Q: What surface does this minibinder cover on its target, a transposase family protein from Clostridium?

The target is: MPLDFNFIENLIGLQDIKVRSLNVNNGVVEIYAESKTHSAICPKCNKTTYKVHDHREQSYEHLPIWNKVTIIHLKICRYVCECDLNHPFDETFCFIRKYQPHTIPFEKFVFKLTCKKHYKECG

The starting binder is: GEPIDLSPFTSPELRIPMKQFLILAFIEAEKLEKVGGSSEEFLRFLDEMRREASGKMREFVELFRREYERDGNPFEVLERFYEAMQ

This is the structural model for those sequences.
């Protein structure tokens, strides 16, 4: 049996996602992913909702695979709760920040690499 | 097939790049199968990966290439390597 998506999910190290597909285009690894749970906790009442209002795709640079730039194309759903049907809200993922085009692991990797360069000079 | 001997590749820092190579090889094998690609196209992919690798990783890619040359089926070779990595 060929490699399954669990192997890929473990390698990329992002919590609670399901990989839907992989591709390599012009030397860039592209990973299409979505939430495993297909649900969200309402920020107003803290109840779980499964009702999807809409969705969009957002792209984030993640840790490289084999020195290839790696992009996560993340499906992000907005959910609506019965407690407030007029105010849909975005699901959240622990590995990204609002308004940032990189995953948190990518940001930590870049910071770590920068610190190594400075320490080597001071060594 | 014969089990893959990974004894030369035990260093912890090799674990991630070895897995990364296998993922890329799987993606390429699937692409070529879908479009009816040839063995020569897969060998060119492996040669490119070998050129990008250095040290022990280059040896790992070379081992994969040798096993592919013996077997001829990239998915069978991938399965053997995946099992050896467990």
């Amino acid at each position: 049996m060929p490699l399954d998506f669990n192997f890929i999910e473990n390698l990329i190290g992002l919590q609670d996602i399901k990989v839907r597909s992989l591709n390599v285009n012009n030397g860039v690894v592209e990973i299409y992913a979505e939430s495993k749970t297909h649900s969200a906790i309402c920020p107003k009442c803290n109840k779980t909702t499964y009702k999807v209002h809409d969705h969009r795709e957002q792209s984030y640079e993640h840790l490289p695979i084999w020195n290839k730039v790696t992009i996560i194309h993340l499906k992000i759903c907005r959910y609506v709760c019965e407690c407030d049907l007029n105010h849909p809200f975005d699901e959240t993922f622990c590995f990204i920040r609002k308004y940032q085009p990189h995953t948190i692991p990518f940001e930590k990797f870049v910071f770590k690499l920068t610190c190594k360069k400075h320490y080597k000079e001071c060594g | 097939g014969e089990p893959i001997d990974l004894s030369p590749f035990t260093s912890p820092e090799l674990r991630i790049p070895m897995k990364q190579f296998l993922i890329l090889a799987f993606i390429e094998a699937e692409k070529l199968e879908k479009v009816g690609g040839s063995s020569e196209e897969f060998l060119r992919f492996l040669d490119e990966m070998r050129r990008e690798a250095s040290g022990k990783m280059r040896e790992f890619v070379e081992l994969f290439r040798r096993e592919y040359e013996r077997d001829g089926n990239p998915f069978e070779v991938l399965e053997r390597f995946y099992e050896a990595m467990q």

A: A largely hydrophobic one, comprising the target's N-terminal tail, a helix bearing F7, I8 and L11, a strand from L22 to V24, and a loop around W66. The binder's first helix supplies much of the contact. All structures and outcomes here are computed, with nothing made or measured.

Q: Call the best design so far the template. Is a mutant with F to E at position 21 and F to I at position 26 a stronger or weaker candidate?

A: Far weaker, the predictions suggest. In the binder's first helix, F21 rests against target W66, and F26 against target P2 and L3. The mutant has no reliable placement. A charge beside W66 may be costly, but the edits aren't separated.

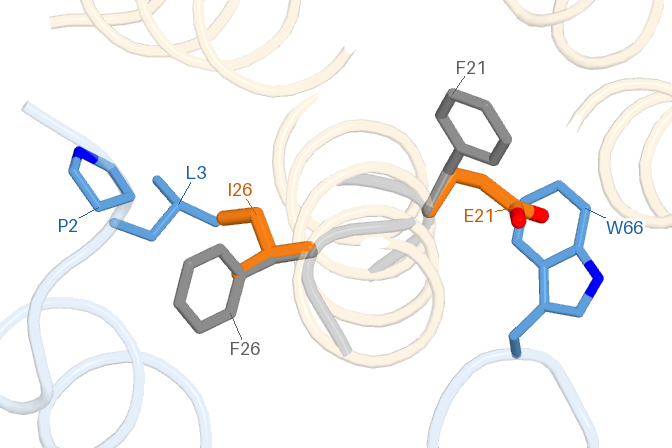
F to E at position 21 and F to I at position 26, overlaid on the template's pose, with old side chains gray, new ones orange, and target P2, L3 and W66 blue. These views use one predicted model apiece and draw its polar contacts as dashes; the text goes by what most predictions agree on, which may be fewer bonds.

Q: Does P to F at position 17, with F to I at position 26, impair binding?

A: No, predicted binding improves, and this becomes the template. Position 17 only grazes target W66 either way, while the branched I26 meets target L3, F7 and I8. The binder shifts, gaining a hydrogen bond from its E52 to target N67 and losing some packing on the target helix. Neither edit can take sole credit.

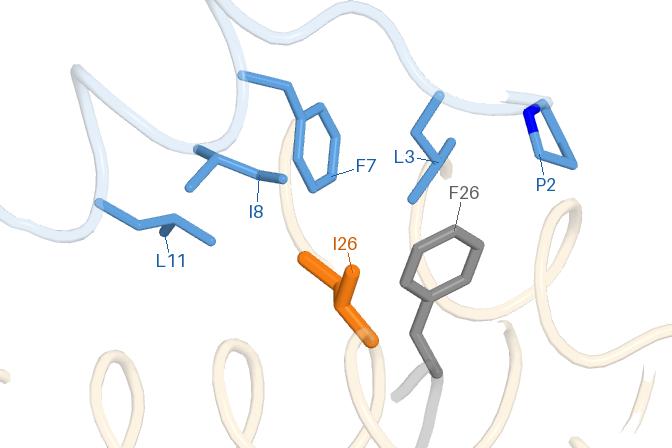
F to I at position 26, with target P2, L3, F7, I8 and L11.

Q: Would F to E at position 75 bind less well than the template?

A: Yes, less well, as modelled. In the fourth helix, F75 covers target P2 and L3. Glutamate instead touches target M1 and hydrogen-bonds to its backbone, while binder Y82 loses target N10 and L11, apparently a poor trade.

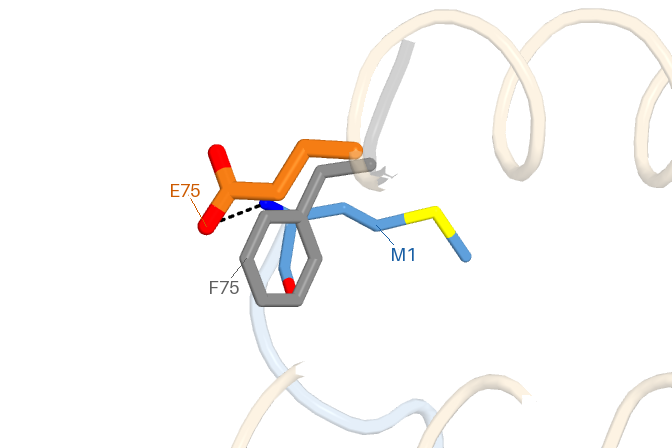
F to E at position 75 beside target M1, with the old binder overlaid on the new pose.

Q: Is I to L at position 27 stronger or weaker?

A: Weaker, by prediction. The first helix's I27 spans target L22, N23 and V24, whereas leucine reaches only L22 and the pose moves. Branching near the backbone may fit this strand better.

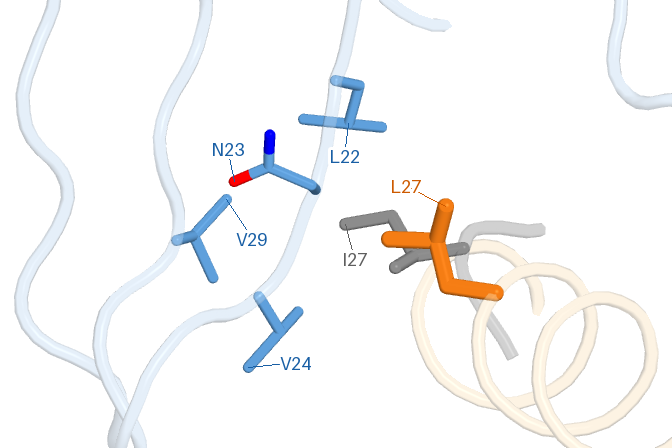
I to L at position 27, with target L22, N23, V24 and V29.

Q: Does A to I at position 53, with V to Q at position 61, hurt binding?

A: Yes, predicted binding suffers badly. The binder's loop residue A53 sits against target W66, which V61 in the third helix just brushes. No dependable pose emerges. Crowding by isoleucine or the polarity of glutamine could be responsible.

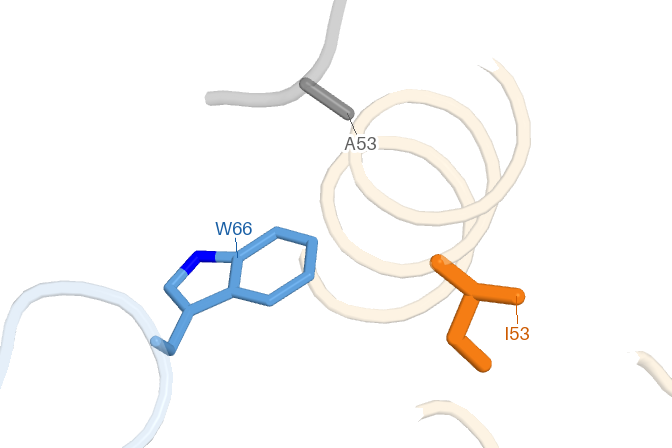
A to I at position 53 beside target W66, overlaid on the template's pose.

Q: Would Y to W at position 82 bind less well?

A: Yes, far less well in the model. The fourth helix's Y82 lies against target F7 and L11 and hydrogen-bonds to N10. Tryptophan, bulkier and lacking the hydroxyl, keeps only F7. A new salt bridge from binder E52 to target K68 apparently cannot compensate.

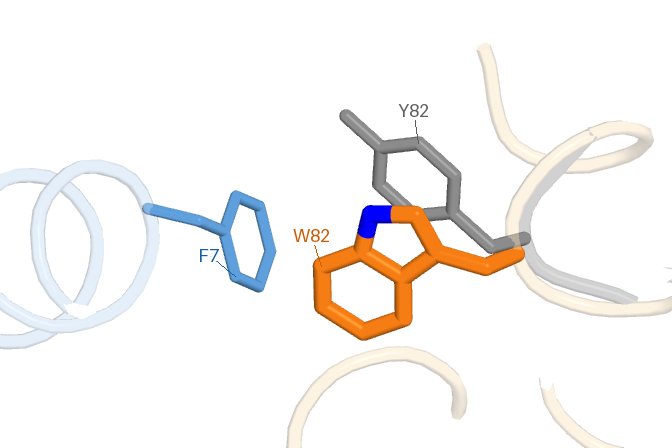
Y to W at position 82 beside target F7, with the old binder overlaid on the new pose.

Q: Does L to Q at position 78 make a stronger or weaker candidate?

A: A much weaker one is predicted. L78, also in the fourth helix, touches target L3, while glutamine finds no lasting partner. Binder I26, I27 and F75 each lose contact too, suggesting that leucine supports the surrounding hydrophobic packing.

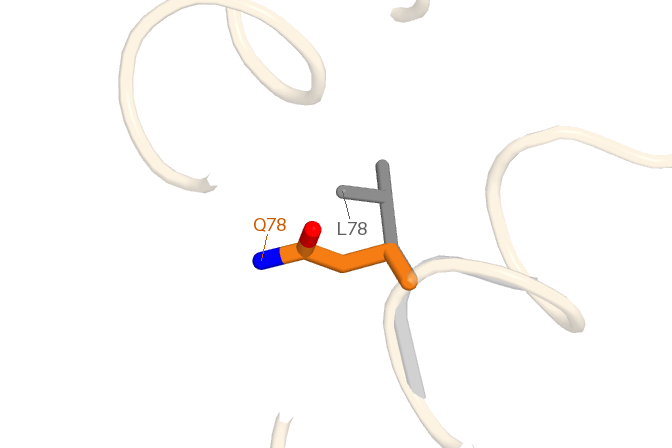
L to Q at position 78, with the old binder overlaid on the new pose and no target residue near enough to draw.

Q: Does F to L at position 17 impair binding?

A: Yes, computed binding is impaired. Both side chains only skim target W66, so direct contacts explain little, although binder E52 loses its hydrogen bond to target N67.

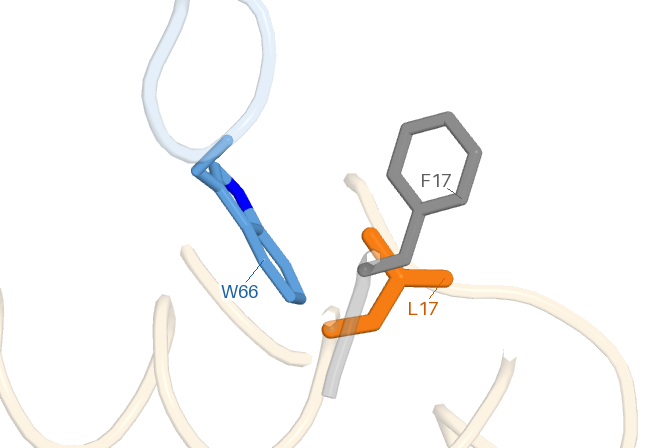
F to L at position 17, with target W66.

Q: Would M to H at position 49, with Y to W at position 82, bind less well?

A: Yes, it is expected to bind far less well. Histidine in the second helix keeps methionine's contact with target W66, but tryptophan again gives up target N10 and L11. That edit was very damaging alone, so histidine's share is unclear.

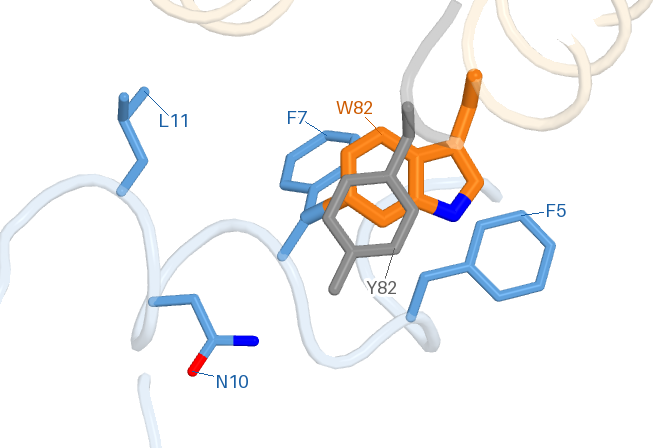
Y to W at position 82, with target F5, F7, N10 and L11.

Q: And L to I at position 24, stronger or weaker?

A: Weaker, the model indicates. This first-helix position still touches target I65, W66 and K68, but binder E52 loses its packing against target W66 and its bond to N67, and binder F75 leaves target L3. The altered branching may disturb the wider fit.

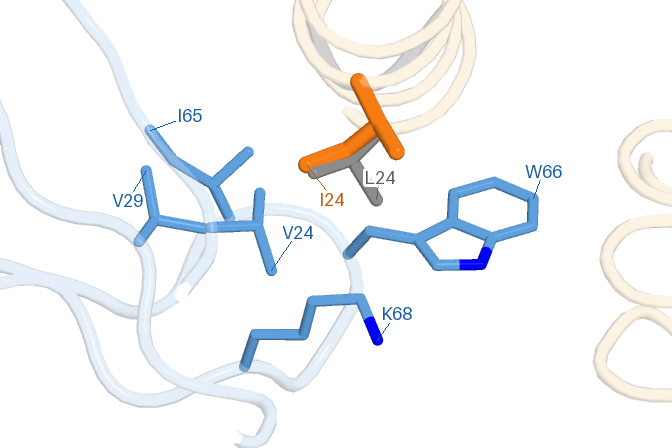
L to I at position 24, with target V24, V29, I65, W66 and K68.

Q: Does L to Q at position 24 harm binding?

A: Yes, severely, according to the prediction. The mutant cannot be placed with confidence. Leucine nestles against target I65, W66 and K68, where a polar amide would probably be poorly satisfied.

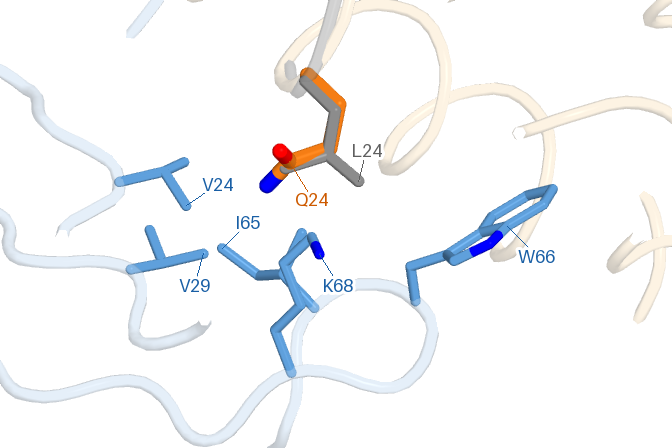
L to Q at position 24, overlaid on the template's pose, with target V24, V29, I65, W66 and K68.

Q: Would Y to H at position 82 bind less well?

A: Yes, predicted binding falls. Histidine touches target L3 and F7 but lacks tyrosine's hold on target N10 and L11, perhaps because it is shorter.

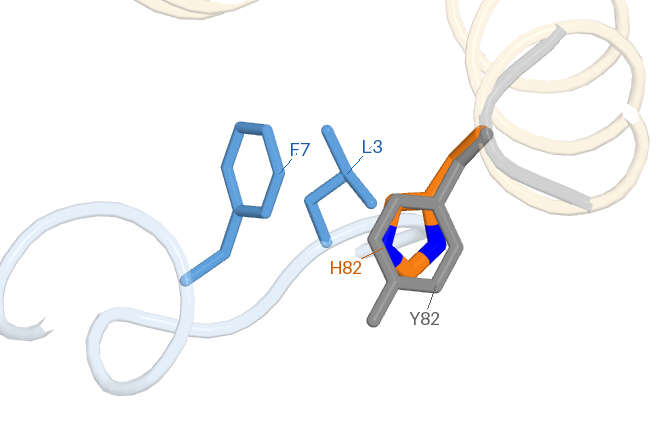
Y to H at position 82 near target L3 and F7, with the old binder overlaid on the new pose.

Q: Is L to F at position 22, with L to M at position 24, stronger or weaker?

A: Stronger, as computed, making it the new template. In the first helix, binder L22 hardly reached target L11, and F22 now lies against it. Flexible M24 keeps target I65, W66 and K68 and adds target V24. Together they seem to outweigh binder E52 losing its packing against target W66 and its bond to N67.

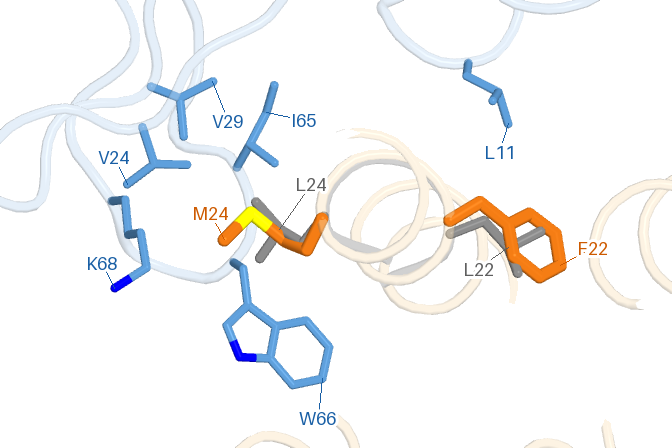
L to F at position 22 and L to M at position 24, with target L11, V24, V29, I65, W66 and K68.

Q: Does I to W at position 23, with E to L at position 30, impair binding?

A: Yes, the predicted loss is large. Along the first helix, I23 fits against target L11, I12 and I65, and E30 touches target P2. Tryptophan may be too big, but with paired edits and no trustworthy pose, the cause is uncertain.

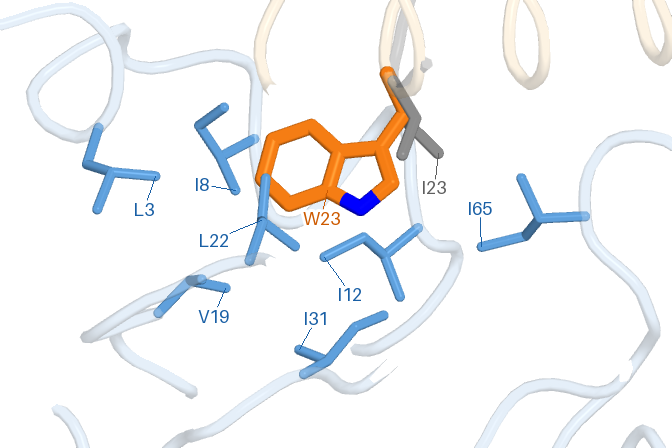
I to W at position 23, overlaid on the template's pose, with target residues including I8, I12, L22 and I65.

Q: Would I to F at position 27, with A to Y at position 53, bind less well?

A: Yes, far less well by prediction, with no settled pose. Binder I27 meets the target strand and binder A53 meets target W66. Either site may lack room for an aromatic ring.

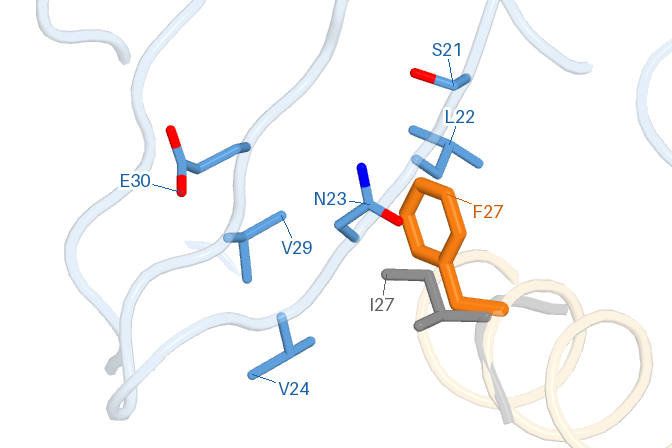
I to F at position 27, overlaid on the template's pose, with target residues including L22, N23 and V24.

Q: Is Q to N at position 20, with M to L at position 49, stronger or weaker?

A: Much weaker in the model. The first helix's Q20 hydrogen-bonds to the backbone of target P64 and W66. Asparagine keeps the packing but loses those bonds, plausibly for lack of reach. Binder L49 still touches target W66, while binder E52 and A53 lose their hold on it. Either edit could contribute.

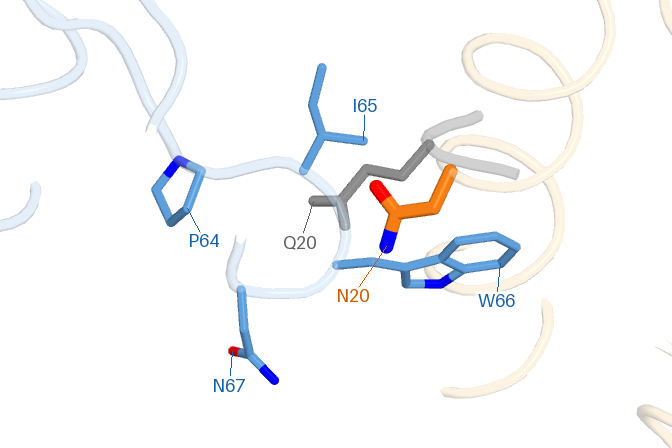
Q to N at position 20, with target P64, I65, W66 and N67.

Q: Does F to E at position 75 impair binding on the present template?

A: No, here it improves predicted binding and is carried forward. F75 touched only target P2. Glutamate lies against target L3 and F5, while binder I26 and L78 also gain F5, and binder E33 gains L3. The same edit hurt earlier, so its value probably depends on how the target's tail settles against each template.

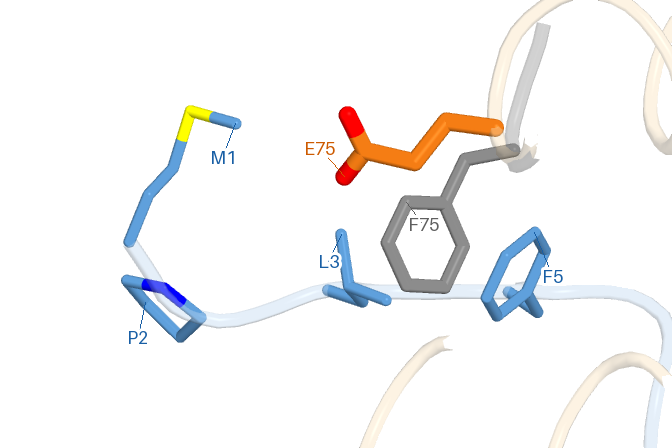
F to E at position 75, with target M1, P2, L3 and F5.

Q: Would Q to R at position 20, with I to P at position 26, bind less well?

A: Yes, far less well is the prediction, and no convincing pose appears. Arginine may not reproduce glutamine's bonds to the target loop. Proline replaces a side chain touching target F5 and I8, and could also kink the first helix.

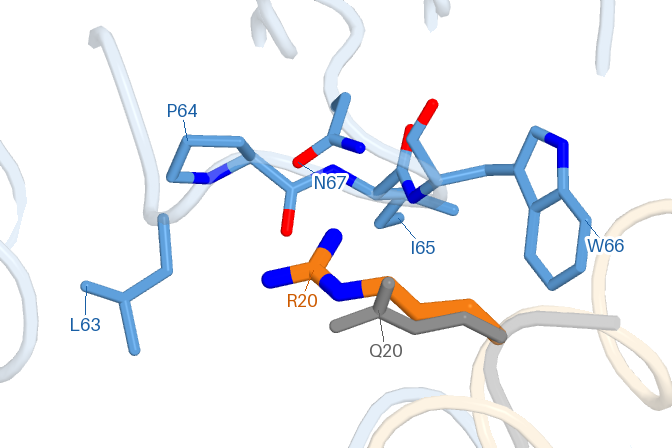
Q to R at position 20, overlaid on the template's pose, with target L63 through N67.

Q: Which design comes out best?

A: The one combining P to F at position 17, L to F at position 22, L to M at position 24, F to I at position 26 and F to E at position 75. It is predicted to bind far better than the start, with a confidently modelled interface.

Its sequence is: GEPIDLSPFTSPELRIFMKQFFIMAIIEAEKLEKVGGSSEEFLRFLDEMRREASGKMREFVELFRREYERDGNPEEVLERFYEAMQ

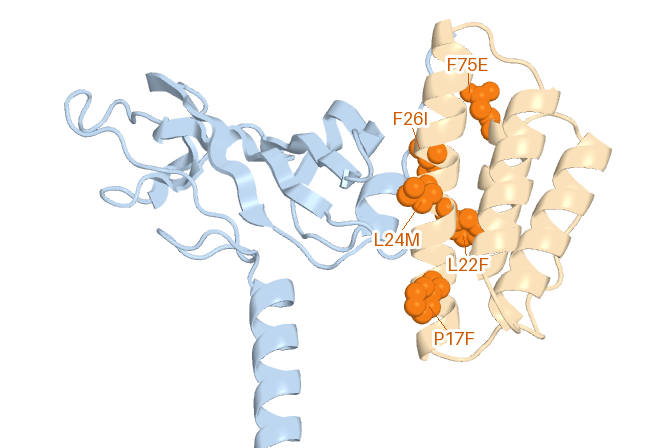
The final complex, with the target pale blue, the binder pale orange and the changed side chains as orange spheres.

Q: What does this target want from a binder?

A: The predictions favor a closely fitted hydrophobic first helix, with F22, I23 and I26 against the target helix, I27 on the strand, and M24 bridging strand and loop. Target W66 is surrounded by binder F21, M49, E52, M57 and the small A53. Binder Q20 and Y82 supply hydrogen bonds that shorter side chains miss. At the target's tail, a hydrophobic residue suits binder position 78, while glutamate at 75 helps only on the template carrying F22 and M24. At binder position 17, phenylalanine is preferred to leucine despite little contact.

The predictions argue against glutamine at binder positions 24 and 78, isoleucine at 24, leucine at 27, and tryptophan or histidine at 82. Charge at 21, bulk at 23, 27 or 53, replacing Q20 and proline at 26 also look risky, though that evidence comes only from paired edits.